A valine flanked by small alanines marks a helical patch on the target, a CAP domain-containing protein from Streptomyces. Charged side chains surround the patch, and a 73-residue minibinder is modelled against it with two helices. All structures and binding effects described here come from computation rather than experiment.

Target sequence: GTPAKPGKPKPKPKPKPKPDKPKATPSRTASPSASPSRTPQPPAPAPSSPADTVAREAAVEAEVLKLVNDERAKSGLGALAANSALTGLAEAFSDDMAARGFFAHTDPDGRSPWDRAAKAGITGLGAENIGRGQADAAAVLAAWMDSPENRANILNPGFTTVGAGVHLGPGGPWWTLEFGS

Starting binder: MEENFTKEEKKKIRKELMKRSMKEFKDGVREVLGGISDSEIKEVFLKQGEKKFMREFEKEFEKELERKAKEKQ

Predicted starting complex, target first:
């Protein structure tokens, strides 16, 4: 990410959203959101089984998609369609960040989101958002909307598809959105 | 890398693991679904949850093959 510019309270909110020309270069902004710890969090439930965790993760992923599309509707944008391949990509990346203990768009093998998409046979990846530590879908969505580059991805009129992936577990949750055209 | 199991042995291991894992998944779905009121979220959850289960199951199956191979030595 670019260094923050000191001084002015008005960031540049419009580097020209062009509805007919999606950017070819992805937003590389990883805005790691700190865990909200101002209020006590309930204790994380003990995991019951891997399959139970899968069901919980799938439900949270579905909620993230709805919240993304709720934000888009507030801005007059069309809903993004859930895409199975982008979902698998996002899930794999959230799993990898957890498994290898990193939080960045470039993984420890030096692969960008587009390198990972190409390896998975996915064309048309346009951007990636990541998050770590937010307790639920509402929290991660709020954190992304509070980040100018992550918000711009959610509100990009050039995207038509999305996949959400979450990894629940110690040190997390880890959250990934993959946006496509 | 040498395979430690025949195709038939893998099929048996897969069947047993799938039976156990699917039961656990269905129990988790029932519990989670009871807490979802939004019909749009339910529809996405049901459609994508099975696909997520299958992706995770394939990883668990590979781990199970590795575990059983170490037991054979």
């Amino acid at each position: 990410g670019t260094p923050a510019k000191p001084g002015k309270p008005k960031p540049k909110p419009k580097p020209k959203p062009k509805p007919d020309k999606p950017k070819a270069t992805p937003s590389r902004t990883a805005s790691p959101s700190a865990s909200p710890s101002r209020t006590p969090q309930p204790p994380a439930p003990a995991p019951s089984s891997p399959a139970d965790t899968v069901a919980r993760e799938a439900a949270v992923e579905a909620e993230v998609l709805k919240l993304v599309n709720d934000e888009r509707a507030k801005s007059g944008l069309g809903a993004l369609a859930a895409n199975s391949a982008l979902t698998g990509l996002a899930e794999a990346f959230s799993d990898d960040m957890a498994a290898r203990g990193f939080f960045a768009h470039t993984d420890p093998d030096g692969r960008s989101p587009w390198d990972r998409a190409a390896k998975a046979g996915i064309t048309g990846l346009g951007a990636e958002n990541i998050g770590r530590g937010q307790a639920d879908a509402a929290a991660v969505l709020a954190a992304w909307m509070d980040s100018p580059e992550n918000r711009a991805n959610i509100l990009n009129p050039g995207f038509t598809t999305v996949g959400a992936g979450v990894h629940l577990g110690p040190g997390g949750p880890w959250w990934t959105l993959e946006f496509g055209s | 890398m040498e395979e430690n199991f025949t195709k038939e042995e893998k099929k048996k291991i897969r069947k047993e693991l799938m039976k156990r894992s699917m039961k656990e998944f269905k129990d988790g779905v029932r519990e989670v679904l009871g807490g979802i009121s939004d019909s749009e979220i339910k529809e996405v959850f049901l459609k994508q949850g099975e696909k997520k289960f299958m992706r995770e199951f394939e990883k668990e199956f590979e781990k199970e093959l590795e575990r059983k191979a170490k037991e054979k030595q």

Each mutant is compared with the parent, the best design up to that point. Replacements are always in the binder.

## Mutant 1: K51M/R55Q

Both positions lie in the binder's second helix. K51 grazes target S84, while R55 rests against target G88 and forms a salt bridge with target E91. The mutant ranks far worse and yields no reliable pose. Losing two positive charges near an acidic surface is a plausible cause, though their effects cannot be separated.

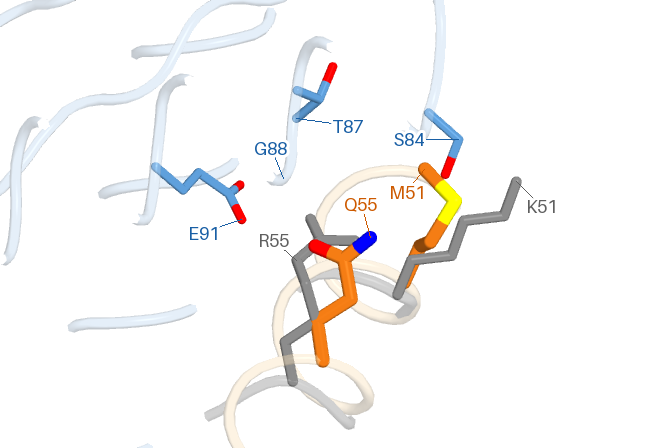
K51M/R55Q laid onto the parent's pose near target S84, T87, G88 and E91, with old side chains gray, new ones orange and target residues blue. Only one of the repeated predictions is pictured each time, with dashes for its possible hydrogen bonds; only those that persist from model to model count as bonds in the text.

## Mutant 2: I41L/K59F

In the same helix, I41 lies against target A62, E63 and K66, and K59 pairs with target D95. Predicted affinity decreases sharply, and the binder cannot be placed with confidence. Phenylalanine cannot keep the salt bridge, and leucine's different branching may fit less well.

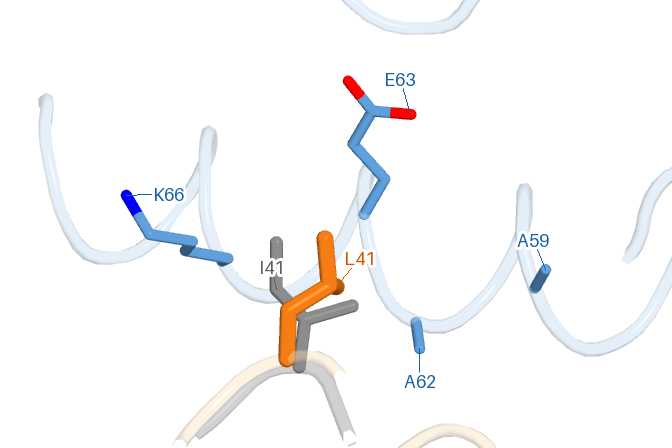
I41L beside target A59, A62, E63 and K66.

## Mutant 3: K11E/F25W

In the first helix, K11 has no lasting target contact, whereas F25 covers target V54 and A55. This mutant ranks better and becomes the parent. W25 covers the same pair, E11 stays off the interface, and binder E24 now touches target S49. The larger ring may help, but so may the distant charge reversal.

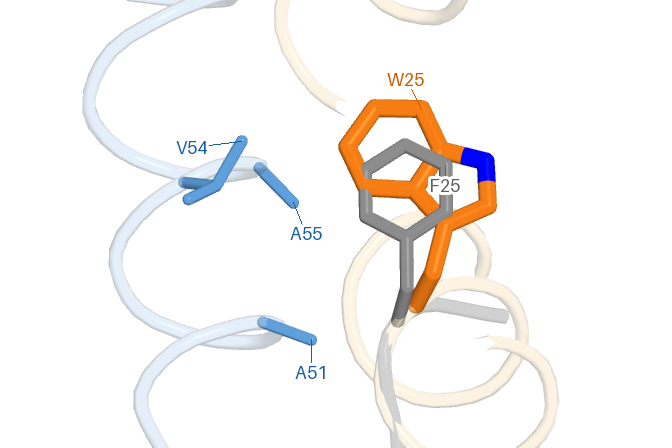
F25W beside target A51, V54 and A55.

## Mutant 4: I41K/F45Y

In the starting model, I41 meets target A62, E63 and K66, and F45 sits over target A55, A58 and A59. Replacing both is predicted to impair binding severely, and no convincing pose emerges. Lysine would bring a like charge toward target K66, and tyrosine's hydroxyl may lack a partner among the alanines.

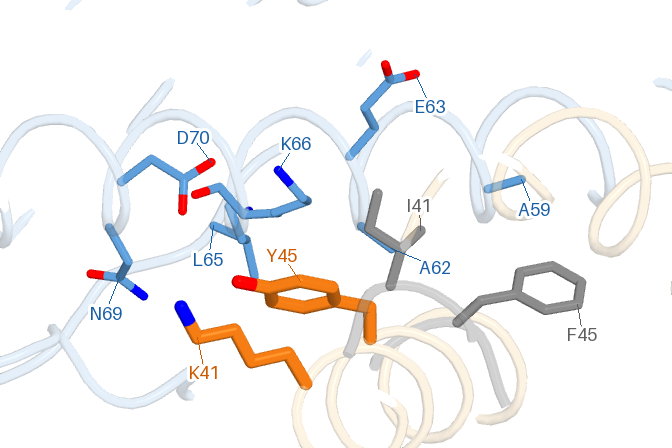
I41K/F45Y with target A59, A62, E63, L65, K66, N69 and D70.

## Mutant 5: Q48F/E56M

On the second helix, Q48 only brushes target A82, S84 and T87. E56 touches target V54 but lies near the like charge of target D95. The pair is expected to enhance affinity and is carried forward.

F48 spreads across target A58, E61, A62, L65 and A82, while M56 meets target P50, A51 and V54. The pose shifts: binder E24 gains a hydrogen bond to target S49, and binder D38 loses its salt bridge to target K66. Broader nonpolar burial probably contributes, perhaps with relief of charge repulsion.

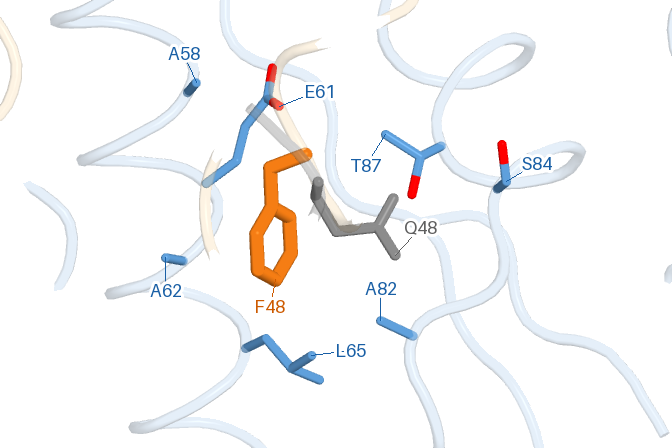
Q48F among target A58, E61, A62, L65, A82, S84 and T87.

## Mutant 6: S21E/M56L

S21, in the first helix, skims target A51, and M56 spans target P50, A51 and V54. The mutant ranks lower. E21 remains marginal, L56 no longer reaches target V54, and binder E60 leaves target P50. Leucine's shorter reach may be responsible, although the added charge could also count.

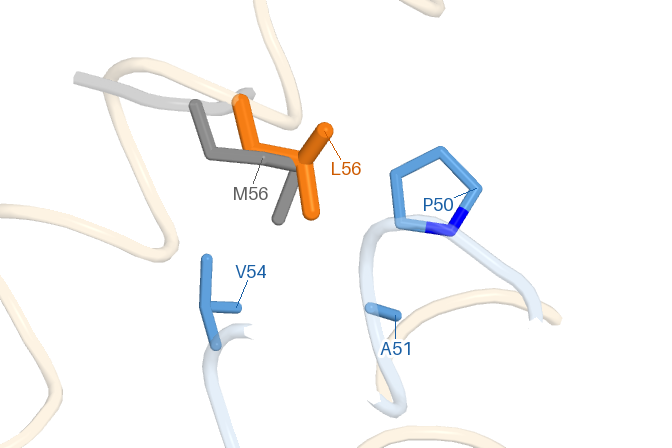
M56L beside target P50, A51 and V54.

## Mutant 7: E24L/K52L

E24 hydrogen-bonds to target S49. K52 lies along target V54, E57 and E91, forms salt bridges with target E57, E61 and D95, and donates a hydrogen bond to the backbone of target V166. With two leucines, predicted affinity decreases steeply and the pose becomes uncertain. Leucine can make none of these polar bonds, and leaving the acidic cluster without its lysine seems especially costly.

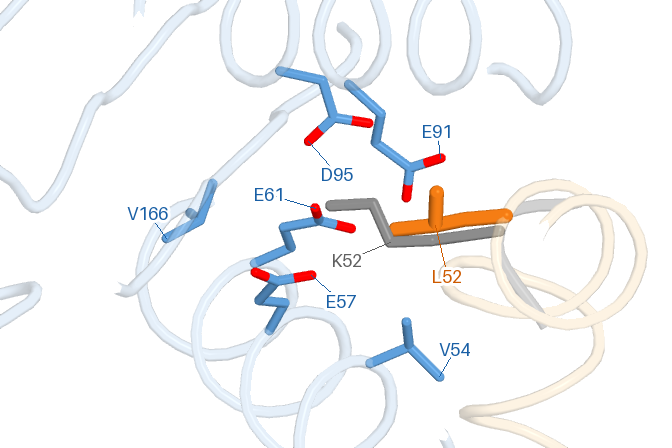
K52L laid onto the parent's pose among target V54, E57, E61, E91, D95 and V166.

## Mutant 8: W25Q/V44I/F48M

W25 covers target V54 and A55, V44 touches target A58, and F48 fills the patch around target A62 and L65. The triple mutant ranks much worse. In a shifted pose, Q25 merely grazes target A51, I44 moves to target A62 and L65, and M48 lies against target A82 and S84. Removing both rings probably undermines the packing on the target helix, despite new contacts from binder I41 and F45.

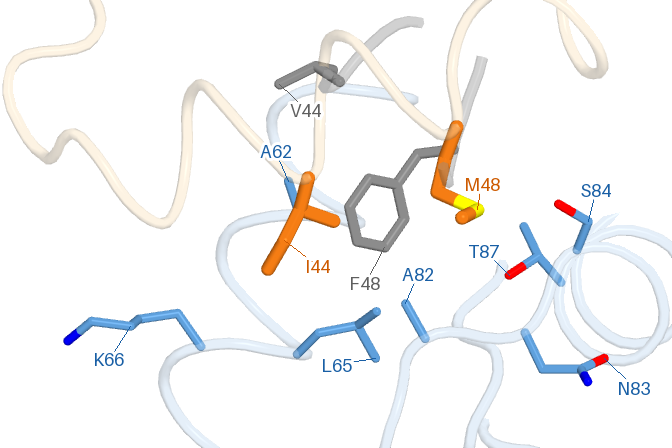
V44I/F48M with target A62, L65, K66, A82, N83, S84 and T87.

## Mutant 9: V32A/M56I

V32, in the first helix, leans on target R56 and A59, while M56 contacts target P50, A51 and V54. These replacements are expected to reduce affinity. A32 scarcely reaches target A59, I56 keeps only target P50, and binder L33 loses target E63. Both new side chains are shorter, suggesting looser packing.

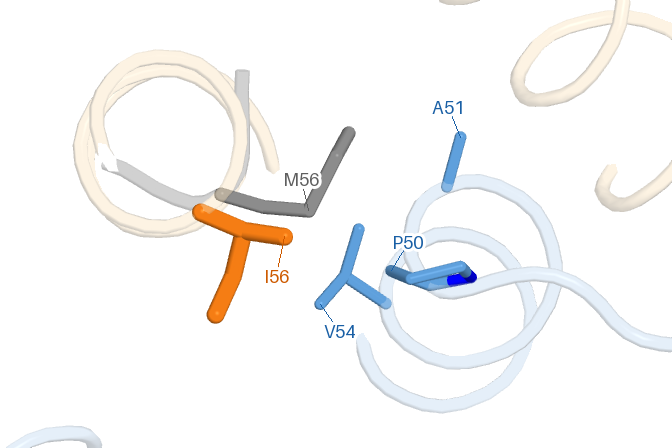
M56I beside target P50, A51 and V54.

## Mutant 10: K51A/K52F

K51 rests on target S84, and K52 occupies the acidic cluster of target E57, E61 and D95. The mutant is predicted to impair binding greatly. The binder adopts a different pose in which neither new residue holds a target contact. As with leucine, a nonpolar residue at position 52 accompanies loss of the parent's arrangement, suggesting that the lysine anchors it.

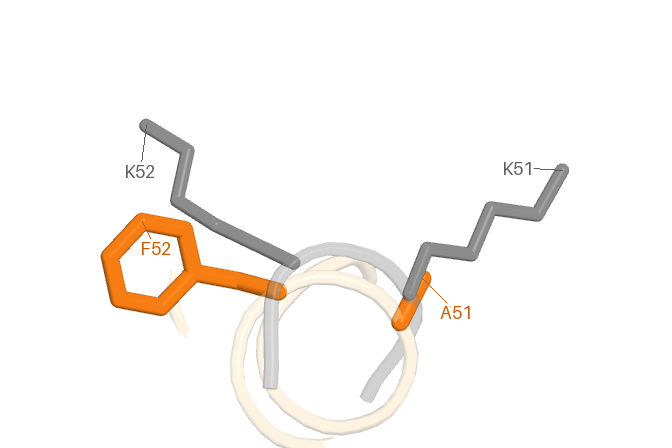
K51A/K52F with the parent laid onto the new pose, where no target residue is near enough to draw.

## Mutant 11: W25Y/M56E

W25 and M56 both touch target V54, with W25 also on target A55 and M56 on target P50 and A51. The ranking is essentially unchanged, and the parent stays. Y25 keeps both of its predecessor's partners, E56 retains only target V54, and binder F53 gains target A51. Methionine is therefore dispensable in this combination. Reaching target V54, which leucine and isoleucine fail to do, may matter more than being nonpolar.

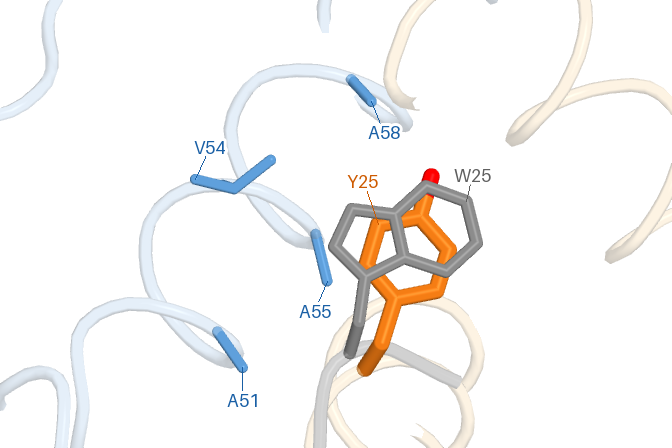
W25Y beside target A51, V54, A55 and A58.

## Mutant 12: S21I/E60V

S21 sits at the fringe by target A51, and E60, in the second helix, touches target P50. Predicted affinity holds about level, so neither replacement is kept. I21 stays marginal and V60 makes no lasting contact, which suggests that these edge positions contribute little.

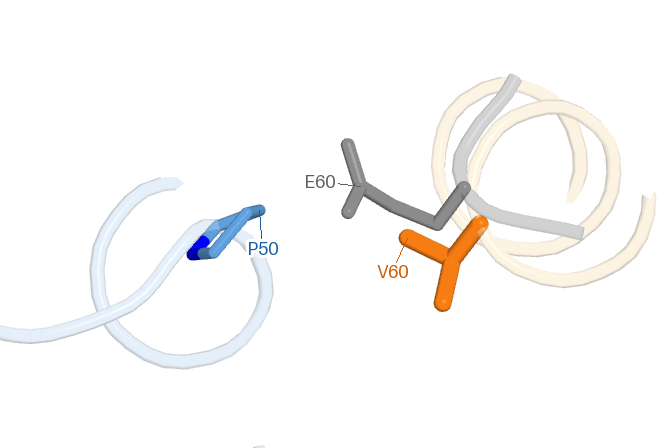
E60V near target P50.

## Mutant 13: V44I/F48H

V44 contacts target A58, and F48 contacts target A58, E61, A62, L65 and A82. This mutant ranks worse. I44 adds target A62, but H48 keeps only target A62 and L65. The smaller, more polar ring probably covers the patch less well, although V44I is never tested without a change at position 48.

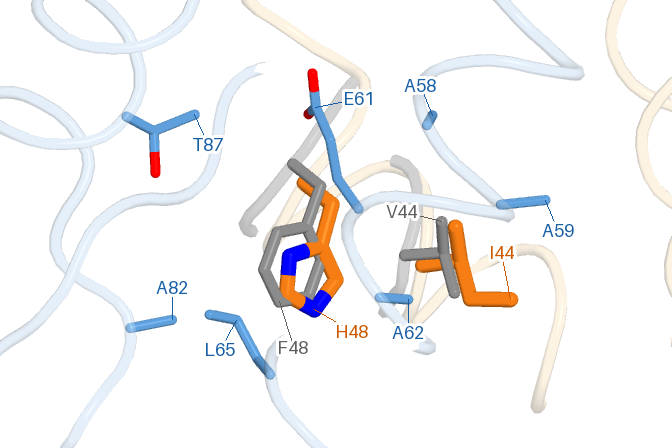
V44I/F48H among target A58, A59, E61, A62, L65, A82 and T87.

## Mutant 14: W25F/G34P/M54L

W25 lies on target V54 and A55. Neither G34, in the binder's loop, nor M54, in its second helix, has a steady target contact. The combination is predicted to improve binding and becomes the parent.

F25 adds target A58, while P34 and L54 remain off the interface. Proline may stiffen the loop, and phenylalanine may suit the pose adopted in mutant 5. Because tryptophan also features in an earlier gain, neither ring is clearly superior.

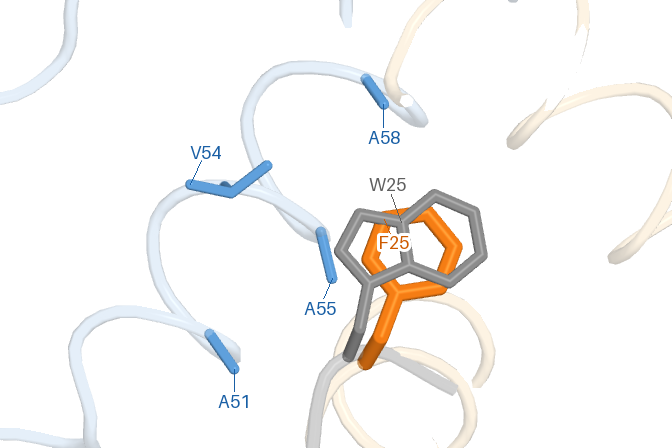
W25F beside target A51, V54, A55 and A58.

## Mutant 15: G28N/E31Y

In the first helix, G28 lightly contacts target D52, A55 and R56, and E31 forms a salt bridge with target R56. The mutant ranks far lower. N28 presses against all three of glycine's neighbours and hydrogen-bonds to target D52, while Y31 turns to target A44 and P45. Binder E24 now lies near the like charge of target D52. The lost salt bridge, this repulsion or crowding at position 28 may outweigh the new contacts.

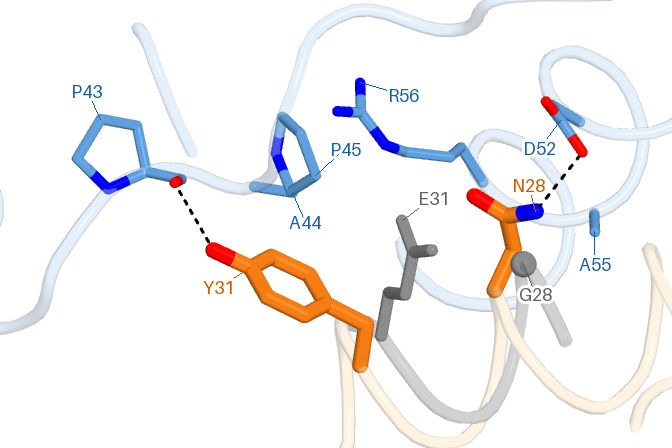
G28N/E31Y with target P43, A44, P45, D52, A55 and R56.

## Mutant 16: E24S/F25Y/F48M

E24 hydrogen-bonds to target S49, F25 covers target V54, A55 and A58, and F48 reaches from target A58 to A82. The set is expected to reduce affinity markedly. S24 only brushes target S49, A51 and D52, Y25 loses target A58, and M48 loses target A82. Several small losses may add up, but the contacts do not fully explain so large a drop.

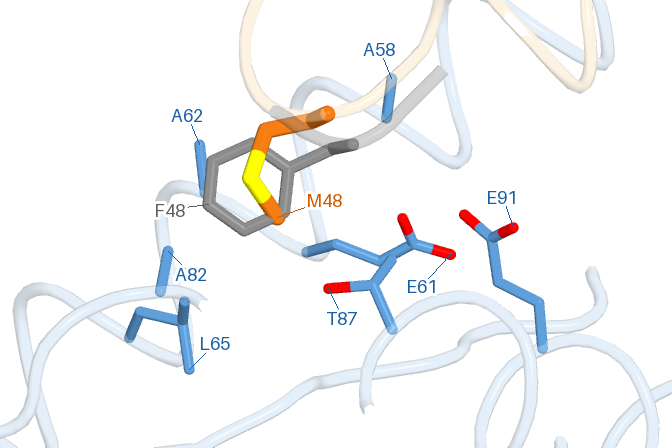
F48M among target A58, E61, A62, L65, A82, T87 and E91.

## The resulting design

Mutant 14 is the best overall, ranking far better than the start with a confidently predicted interface. It carries K11E/G34P/Q48F/M54L/E56M, with position 25 back to phenylalanine.

Final binder: MEENFTKEEKEKIRKELMKRSMKEFKDGVREVLPGISDSEIKEVFLKFGEKKFLRMFEKEFEKELERKAKEKQ

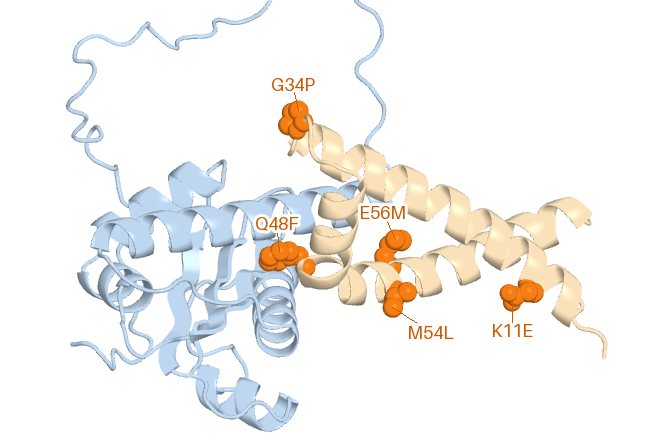
The final complex, with the target pale blue, the binder pale orange and side chains that differ from the start as orange spheres.

## What the target wants

The predictions favor aromatic cover for the alanine-rich target helix: phenylalanine at binder position 48, over target A58, A62 and L65, and a ring at position 25, over target V54 and A55. Binder V29, V32, L33 and V44 complete the nonpolar face. Position 56 appears to need a side chain long enough to reach target V54, such as methionine.

Around this core, they favor binder K52 between target E57, D95 and the V166 backbone, binder E31 against target R56, and binder E24 bonded to target S49. Binder positions 21 and 60 seem more tolerant.

Since replacements always come in groups, individual roles remain inferences. The predictions argue against nonpolar residues at binder position 52, methionine or histidine at 48, glutamine at 25, and leucine or isoleucine at 56. They also discourage enlarging G28 while removing E31, or giving up the binder's salt bridges for nonpolar contact.